# Editing a nanobody against regulator of ribonuclease activity B

The target, regulator of ribonuclease activity B: MKDQIRLAQQDTSTIIEELLEDGSDPHALYIIEHHISSQHFDKLEKVAVEAYKLGYEATDPDEDIDDAGNVIIAFDIVTESLLNAELINAQIAEIIALTTQFGVTYDGWGTYFEDGNDNDFDEAELMETLH

The starting nanobody, numbered sequentially along its chain: QVQLQESGGGLVQAGGSLRLSCAASGTILRGNAKGWYRQAPGKEREFVAAIFRTGFTVYADSVKGRFTISRDNAKNTVYLQMNSLKPEDTAVYYCAVPENGVSLLETELYWGQGTQVTVSS

Computed backbone of the complex, before any changes:
Amino acid sequence: MKDQIRLAQQDTSTIIEELLEDGSDPHALYIIEHHISSQHFDKLEKVAVEAYKLGYEATDPDEDIDDAGNVIIAFDIVTESLLNAELINAQIAEIIALTTQFGVTYDGWGTYFEDGNDNDFDEAELMETLH
Amino acid sequence: QVQLQESGGGLVQAGGSLRLSCAASGTILRGNAKGWYRQAPGKEREFVAAIFRTGFTVYADSVKGRFTISRDNAKNTVYLQMNSLKPEDTAVYYCAVPENGVSLLETELYWGQGTQVTVSS
């Protein structure tokens, strides 16, 4: 678990630095999406329950096929956050603790800006990183 | 500030049904997820069910197949349909909405006053 968390956190500062250089506002709230997956929906549901208790949103589960041809289920655990490495790394550690507890895969995180005042020119999803 | 008002509790015989409602209101809502918890006398409050902004629903194992959470977004209301009620379902039921803030590690739940559900054998 601690090695998985460290690996998942290693690029956060670089990613945020690039987002800020590309014009992202350091004082705005962004949508942060943490992607999780498993062949077992009941395990994913347990993660979603604990994430709800911690104040996260979750997207609808979606089905896909992995490289071995197995059905895999995935969804995002979602929150709003500043583009700040300390905050995002804290989310990563918290969510990997849950995924490890219930035996599901943490696939990485991504971000986008969604504001009623912005149009579709915000490319926050360009920095969606799956690790 | 979020304000939550539960209704629909009461006394029912085992095997019966009840429908709880929770009307949410307030100046600012930070998340759209809504949930139900319950607390029996002398026990810790426990999770029952939640519905996420997208409509994704999750349940505690003890109520799966018997309870259904749903919502009416126009009324900002969440419901809990409780079927096949058992005496162990006797509790005060609370509606809850988590707050998601800028400093994400300190999340508080907003709670209603609760509504009593009593299931007699």
């Amino acid at each position: 678990m601690k090695d998985q968390i460290r690996l998942a956190q290693q690029d956060t500062s670089t990613i945020i630095e690039e987002l800020l250089e590309d014009g992202s506002d350091p004082h705005a709230l962004y949508i942060i999406e943490h992607h999780i997956s498993s062949q077992h929906f009941d395990k994913l549901e347990k993660v979603a329950v604990e994430a709800y208790k911690l104040g996260y949103e979750a997207t609808d589960p979606d089905e896909d096929i992995d490289d071995a041809g197995n059905v895999i289920i995935a969804f995002d655990i979602v929150t709003e956050s500043l583009l700040n490495a300390e905050l995002i790394n804290a989310q990563i550690a918290e969510i990997i603790a849950l995924t490890t507890q219930f035996g599901v895969t943490y696939d990485g995180w991504g971000t986008y800006f969604e504001d009623g005042n912005d149009n579709d020119f915000d490319e926050a999803e360009l920095m969606e990183t799956l690790h | 500030q979020v304000q939550l008002q539960e209704s629909g509790g009461g006394l029912v015989q085992a095997g019966g049904s009840l429908r709880l409602s929770c009307a949410a209101s307030g100046t600012i809502l930070r998340g759209n997820a809504k949930g139900w918890y319950r607390q029996a006398p002398g026990k810790e409050r426990e999770f029952v069910a939640a519905i996420f902004r997208t409509g994704f629903t999750v349940y505690a194992d003890s109520v799966k197949g018997r309870f259904t959470i749903s919502r009416d977004n126009a009324k900002n209301t969440v419901y809990l349909q409780m079927n096949s009620l058992k005496p162990e379902d006797t509790a005060v039921y609370y509606c809850a909405v988590p707050e998601n803030g800028v400093s994400l590690l300190e999340t508080e739940l907003y709670w209603g006053q609760g509504t009593q559900v009593t299931v007699s054998s």

All structures and outcomes here are model predictions, and none was checked by experiment.

## 1. Positions 35, 56 and 98

The first variant changed the nanobody's glycine 35 to tyrosine, phenylalanine 56 to leucine and proline 98 to methionine. It was far inferior to the starting design by the score, and yielded no reliable pose. Gly35 and Pro98 had both contacted target Tyr52, while Phe56 in CDR2 had rested against target Phe41, Ala48, Ala58, Pro61 and Phe75. Crowding or lost packing could be responsible, but the edits were not separated.

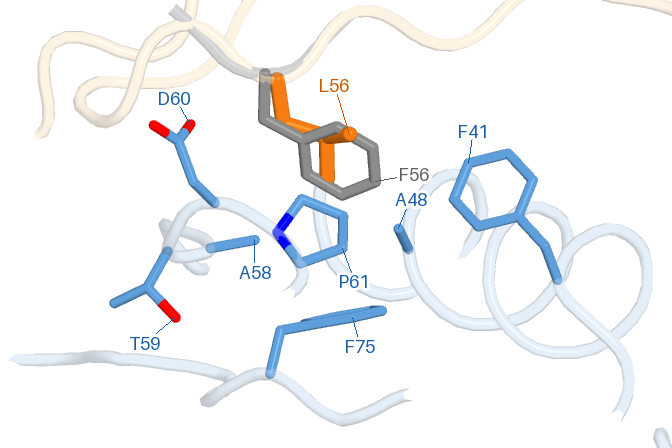
Phenylalanine 56 to leucine, overlaid on the earlier pose near target Phe41, Pro61 and Phe75, with the old side chain gray, the new one orange and the target blue. Throughout, dashed lines are the polar contacts of just the one model drawn; the discussion ignores those that don't recur across predictions.

## 2. Positions 56, 100 and 102

Changing phenylalanine 56 to tryptophan, asparagine 100 to glutamine and valine 102 to alanine was predicted to be advantageous. Trp56 kept the same hydrophobic neighbors and also reached target Glu45, although it lost a backbone hydrogen bond to target Asp60. In CDR3, Gln100 only grazed the target, and Ala102 gave up the contact with target Leu29. Nanobody Thr54, Val58 and Tyr59 also lost contacts.

The larger ring may have filled its site better, though it cannot take sole credit. All three edits were carried forward.

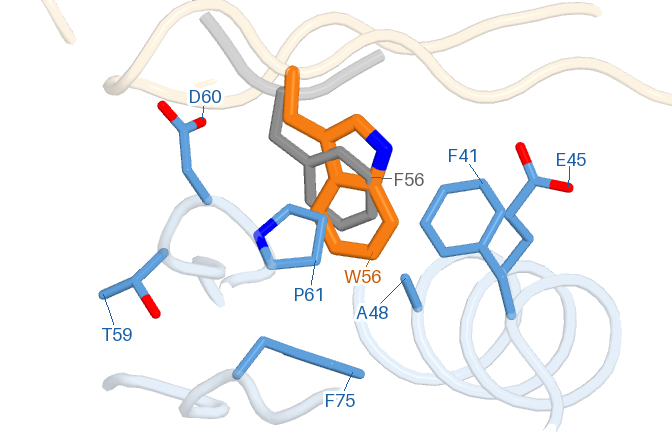
Phenylalanine 56 to tryptophan among target Phe41, Glu45, Ala48, Pro61 and Phe75.

## 3. Positions 52, 55 and 58

A variant with phenylalanine 52 to leucine, glycine 55 to proline and valine 58 to isoleucine, all in CDR2, was far inferior to the best design so far by the score. No trustworthy pose emerged. Phe52 had covered target Ala48, Tyr52, Glu57 and Ala58, and Val58 had touched target Val49. Leucine offers less surface, and proline may have strained the loop.

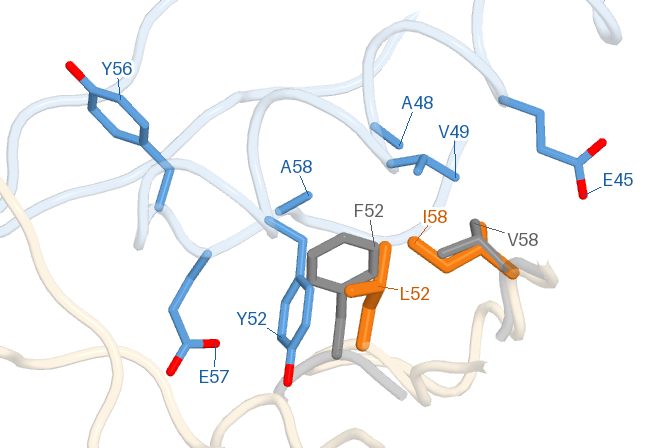
Phenylalanine 52 to leucine and valine 58 to isoleucine near target Ala48, Val49 and Tyr52.

## 4. Position 109

On its own, leucine 109 to phenylalanine was superior by the score. The leucine in CDR3 had packed only against target Lys53, whereas phenylalanine also reached target Tyr52 and Gly55. A broad, flat ring probably covered this helix end more fully. The variant became the best design so far.

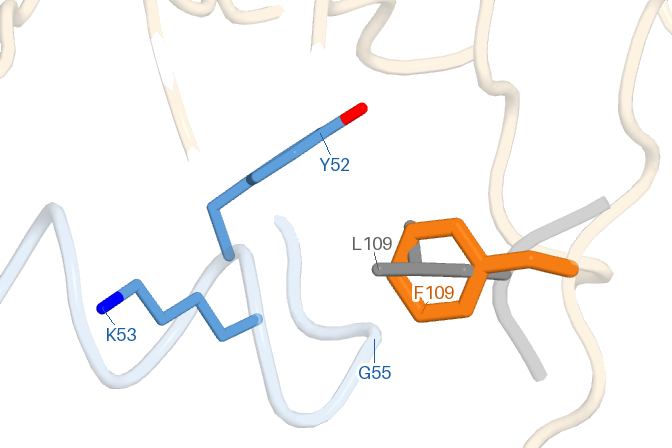
Leucine 109 to phenylalanine beside target Tyr52, Lys53 and Gly55.

## 5. Position 56

Tryptophan 56 to serine was predicted to be very damaging. Serine formed a hydrogen bond with target Asp60, and nanobody Thr54 regained one to the backbone of target Ala58, but all of the tryptophan's packing disappeared. Polar contacts were apparently a poor substitute for covering this hydrophobic patch.

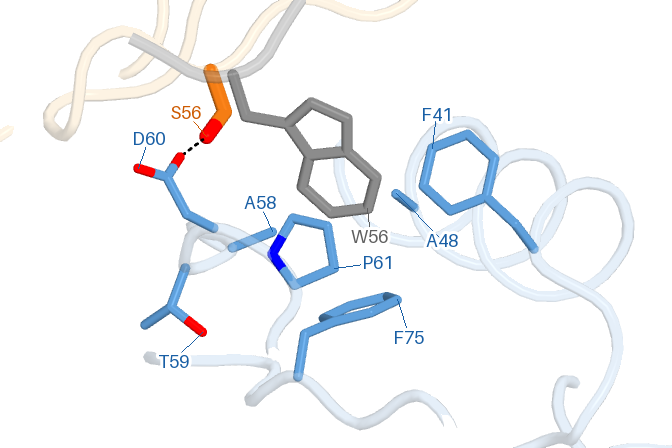
Tryptophan 56 to serine near target Phe41, Asp60, Pro61 and Phe75.

## 6. Position 105

Leucine 105 to isoleucine was predicted to be tolerated, leaving the outcome about the same. The CDR3 leucine had leaned on target Leu87, while isoleucine made no lasting contact, suggesting that this interaction contributed little. Leucine was kept.

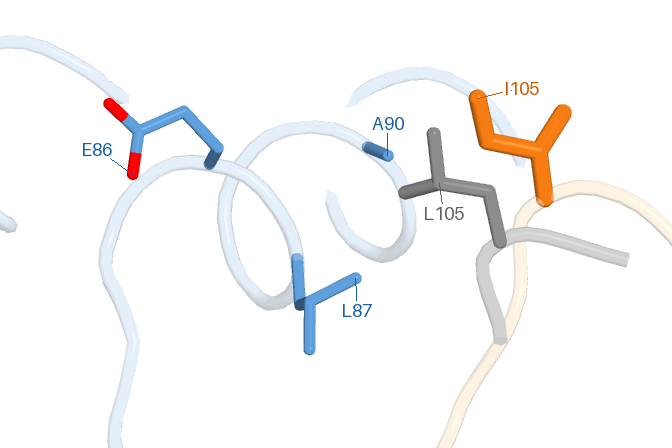
Leucine 105 to isoleucine near target Glu86, Leu87 and Ala90.

## 7. Position 32

In CDR1, asparagine 32 to arginine was about level by the score and was not adopted. Both residues merely brushed target Glu57, so the added positive charge produced no salt bridge. Elsewhere, nanobody Phe109 lost its contact with target Gly55.

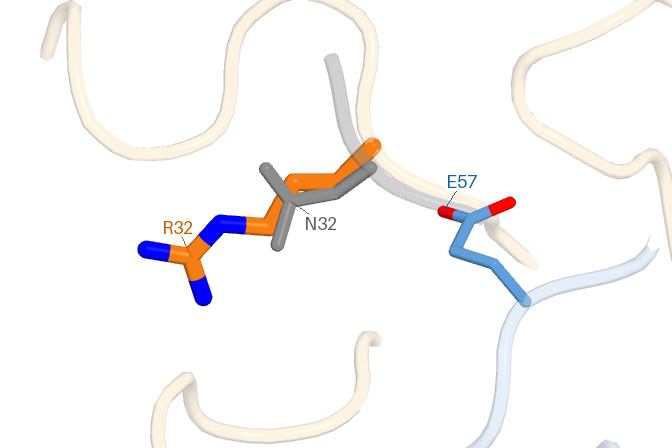
Asparagine 32 to arginine beside target Glu57.

## 8. Positions 35, 52 and 96

Combining glycine 35 to tryptophan, phenylalanine 52 to tryptophan and alanine 96 to glycine was predicted to be severely damaging, and the complex could not be modelled with confidence. All three original residues had contacted target Tyr52, with Gly35 and Ala96 using backbone hydrogen bonds. Two bulkier side chains may have left the tyrosine too little room.

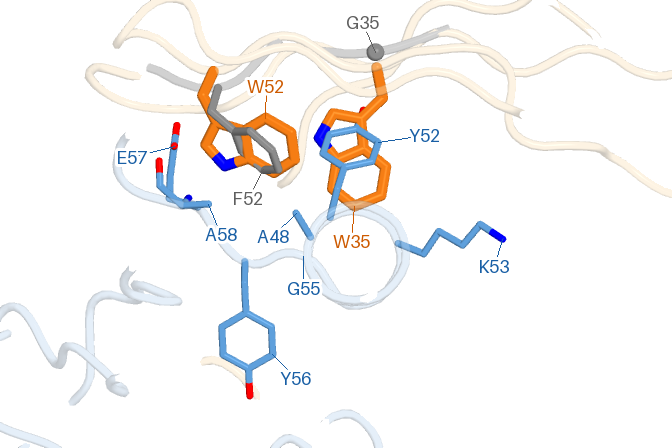
Phenylalanine 52 to tryptophan and glycine 35 to tryptophan, overlaid on the earlier pose around target Tyr52.

## 9. Position 105

Leucine 105 to phenylalanine made essentially no difference by the score. Like isoleucine, the ring failed to hold the contact with target Leu87, again suggesting a peripheral position. The edit was dropped.

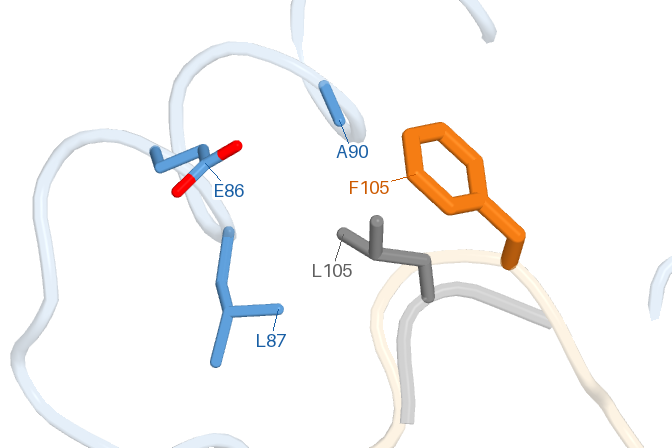
Leucine 105 to phenylalanine near target Glu86, Leu87 and Ala90.

## 10. Position 98

Proline 98 to tyrosine, in CDR3, was predicted to be tolerated but brought no advantage. Tyrosine preserved the packing against target Tyr52 and Gly55, extended it to target Tyr56, and hydrogen-bonded to the target backbone at Tyr56 and Glu57. These extra contacts did not explain the flat result, and proline stayed.

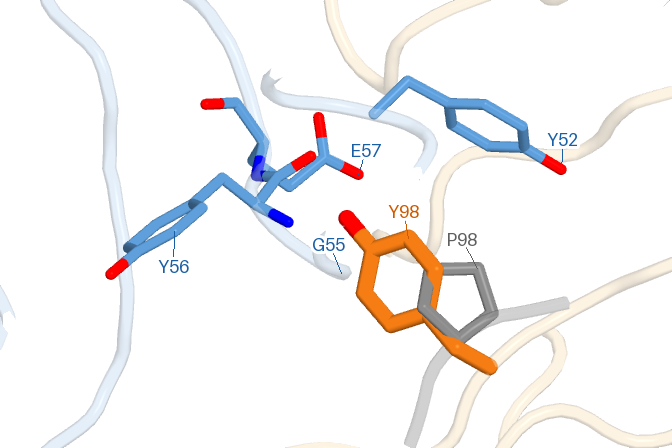
Proline 98 to tyrosine beside target Tyr52, Gly55, Tyr56 and Glu57.

## 11. Positions 52, 55 and 109

The next variant carried phenylalanine 52 to valine, glycine 55 to phenylalanine and phenylalanine 109 to glutamine. By the score it was far inferior, with no dependable pose. It removed two rings that had packed against target Tyr52 and added bulk where the nanobody's glycine had skimmed target Asp60. Any of these could have contributed.

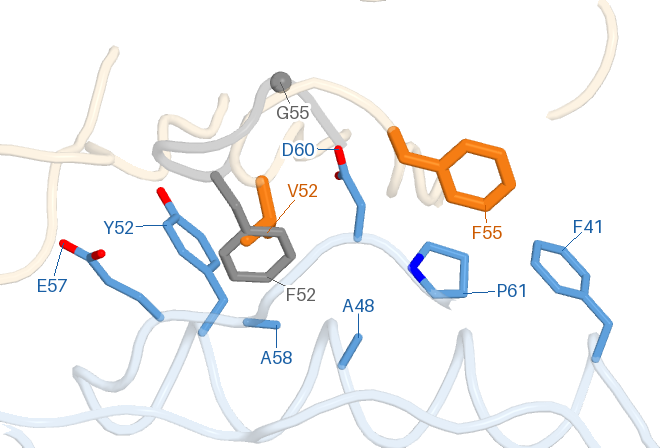
Phenylalanine 52 to valine and glycine 55 to phenylalanine near target Tyr52, Glu57 and Asp60.

## 12. Position 35

Glycine 35 to aspartate, in CDR1, was predicted to be highly damaging. Aspartate still hydrogen-bonded to target Tyr52 and also packed against it. However, nanobody Tyr37 and Ala96 lost their contacts with that tyrosine, and Ala33 lost its backbone hydrogen bond to target Glu57. A charged side chain seemed to disrupt the close fit that glycine allowed.

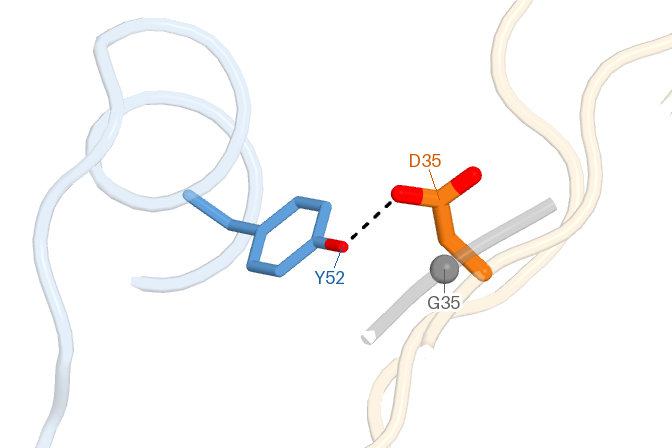
Glycine 35 to aspartate against target Tyr52.

## 13. Positions 33, 50 and 109

Together, alanine 33 to aspartate, alanine 50 to proline and phenylalanine 109 to leucine were far inferior by the score and gave no credible pose. All three original side chains had packed against target Tyr52. Leu109 had been compatible with a pose earlier, so suspicion fell more on the other edits. Aspartate may have repelled target Glu57, and proline may have distorted the nanobody's strand.

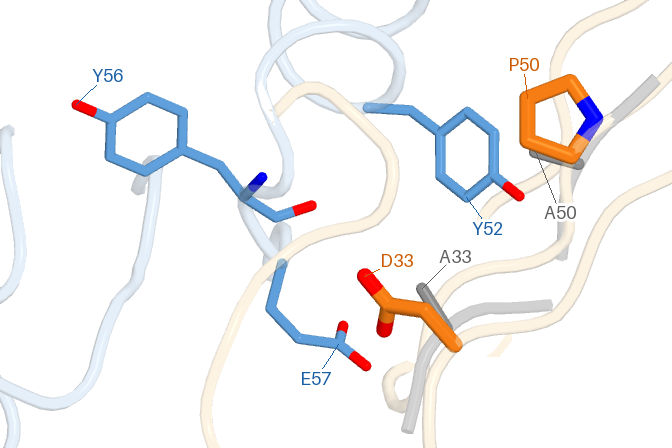
Alanine 33 to aspartate and alanine 50 to proline, overlaid on the earlier pose near target Tyr52 and Glu57.

## 14. Position 34

Lysine 34 to tyrosine was predicted to be neutral and was not retained. Either residue made only glancing contact with target Tyr52. Although it lay between two contacting CDR1 residues, this side chain probably pointed away from the target.

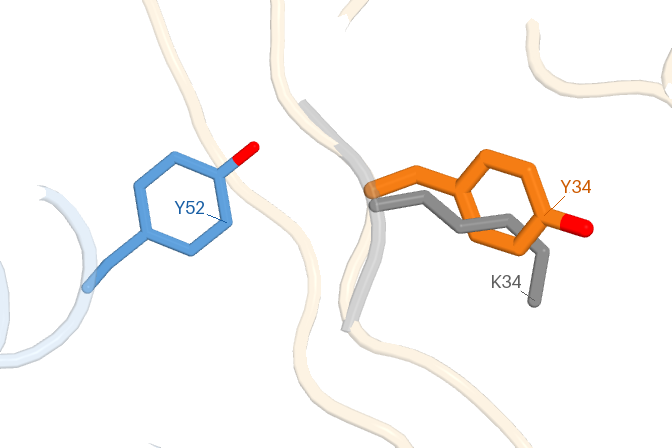
Lysine 34 to tyrosine near target Tyr52.

## 15. Positions 35, 54 and 101

Changing glycine 35 to leucine, threonine 54 to lysine and glycine 101 to asparagine was predicted to be very damaging, leaving the pose unresolved. Thr54 had hydrogen-bonded to target Asp60, while Gly101 had scarcely reached target Glu80. Lysine might seem to suit an acidic partner, but its effect could not be separated from another enlargement at position 35.

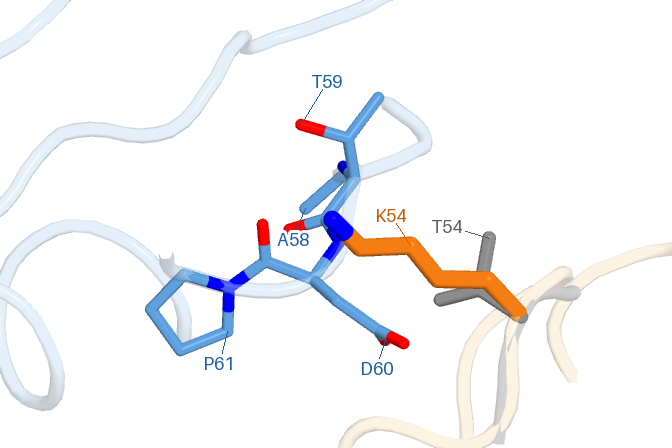
Threonine 54 to lysine, overlaid on the earlier pose near target Thr59 and Asp60.

## 16. Positions 52, 56 and 96

With phenylalanine 52 to methionine, tryptophan 56 to valine and alanine 96 to serine, the variant was inferior by the score. Met52 kept only target Tyr52 and Glu57, Val56 left the hydrophobic patch for target Thr59 and Asp60, and Ser96 hardly met target Tyr52.

The pose shifted, restoring contacts from nanobody Val58 and Tyr59 to target Glu45 but breaking those made by Ala33 and Gly35. The smaller CDR2 side chains may have been unable to hold the original arrangement.

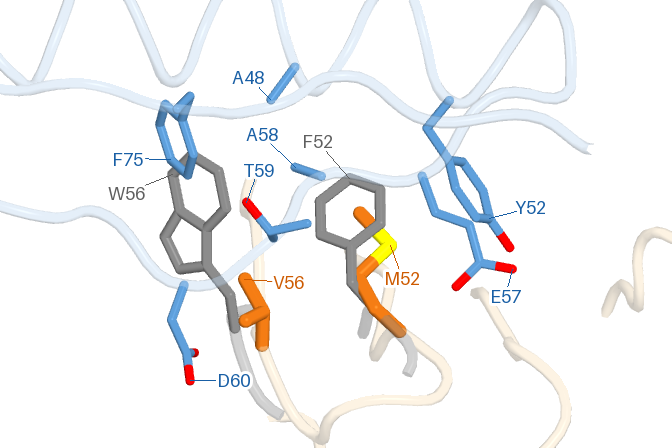
Tryptophan 56 to valine and phenylalanine 52 to methionine near target Tyr52, Glu57, Thr59 and Asp60.

## 17. Position 107

Threonine 107 to isoleucine left the design roughly unchanged by the score. Both branched side chains packed against target Gly55, suggesting that this CDR3 position did not need a hydroxyl. Threonine was retained.

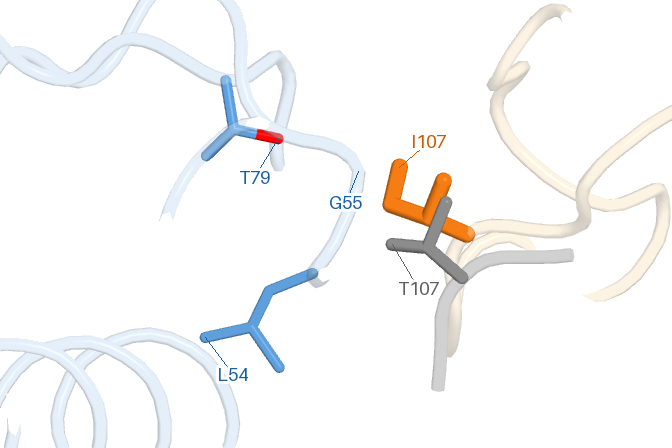
Threonine 107 to isoleucine near target Leu54, Gly55 and Thr79.

## 18. Positions 100, 105 and 109

Glutamine 100 to arginine, leucine 105 to glycine and phenylalanine 109 to methionine were jointly predicted to be tolerated, with no net gain. In the best design so far, Gln100 had hydrogen-bonded to the backbone of target Gly55. Arginine instead bonded to target Tyr56 and the Leu54 backbone, packed against Gly55 and Tyr56, and formed a salt bridge with target Glu94. Nanobody Ala102 also gained contacts.

Meanwhile, Gly105 and Met109 barely reached the target, and Thr107 lost its packing. Gains and losses may have cancelled, and the edits were not kept.

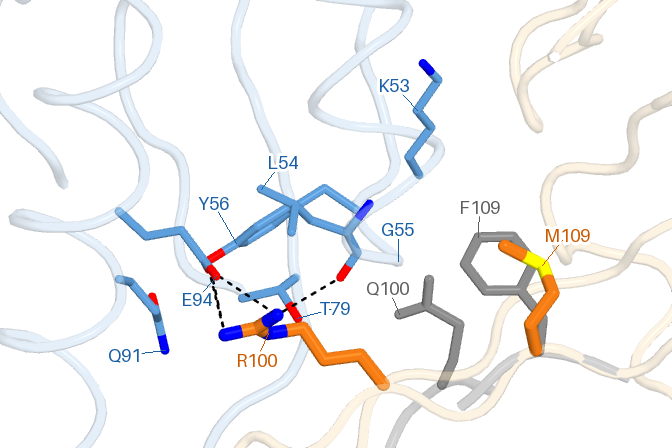
Glutamine 100 to arginine and phenylalanine 109 to methionine, with the old binder overlaid on the new pose near target Lys53, Tyr56 and Glu94.

## What the target wants from a binder

The best design overall was variant 4: QVQLQESGGGLVQAGGSLRLSCAASGTILRGNAKGWYRQAPGKEREFVAAIFRTGWTVYADSVKGRFTISRDNAKNTVYLQMNSLKPEDTAVYYCAVPEQGASLLETEFYWGQGTQVTVSS

It combined phenylalanine 56 to tryptophan, asparagine 100 to glutamine, valine 102 to alanine and leucine 109 to phenylalanine. It was far superior to the start by the score, with a confidently predicted interface.

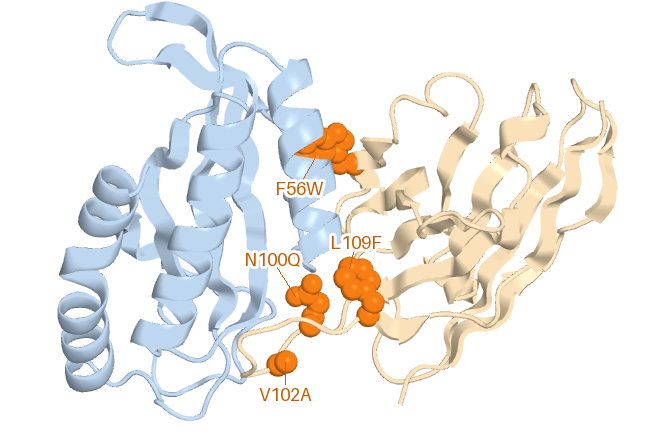
The final complex, with the target pale blue, the nanobody pale orange and the side chains that differ from the start as orange spheres.

The predictions favored a snug enclosure for target Tyr52. On the nanobody, that meant glycine at 35, small residues at 33, 50 and 96, and aromatic rings at 37, 47, 52 and 109, although only 35 and 109 were edited alone. They also favored a large aromatic side chain at 56, covering target Phe41, Ala48, Pro61 and Phe75. Polar contacts bordered this core, including nanobody Thr54 with target Asp60 and nanobody Lys64 with target Glu45.

Nanobody positions 32, 34, 98, 105 and 107 accepted the single edits tried without benefit. The predictions argued against adding a side chain at 35, shrinking the ring at 56 or, less certainly, replacing Phe52.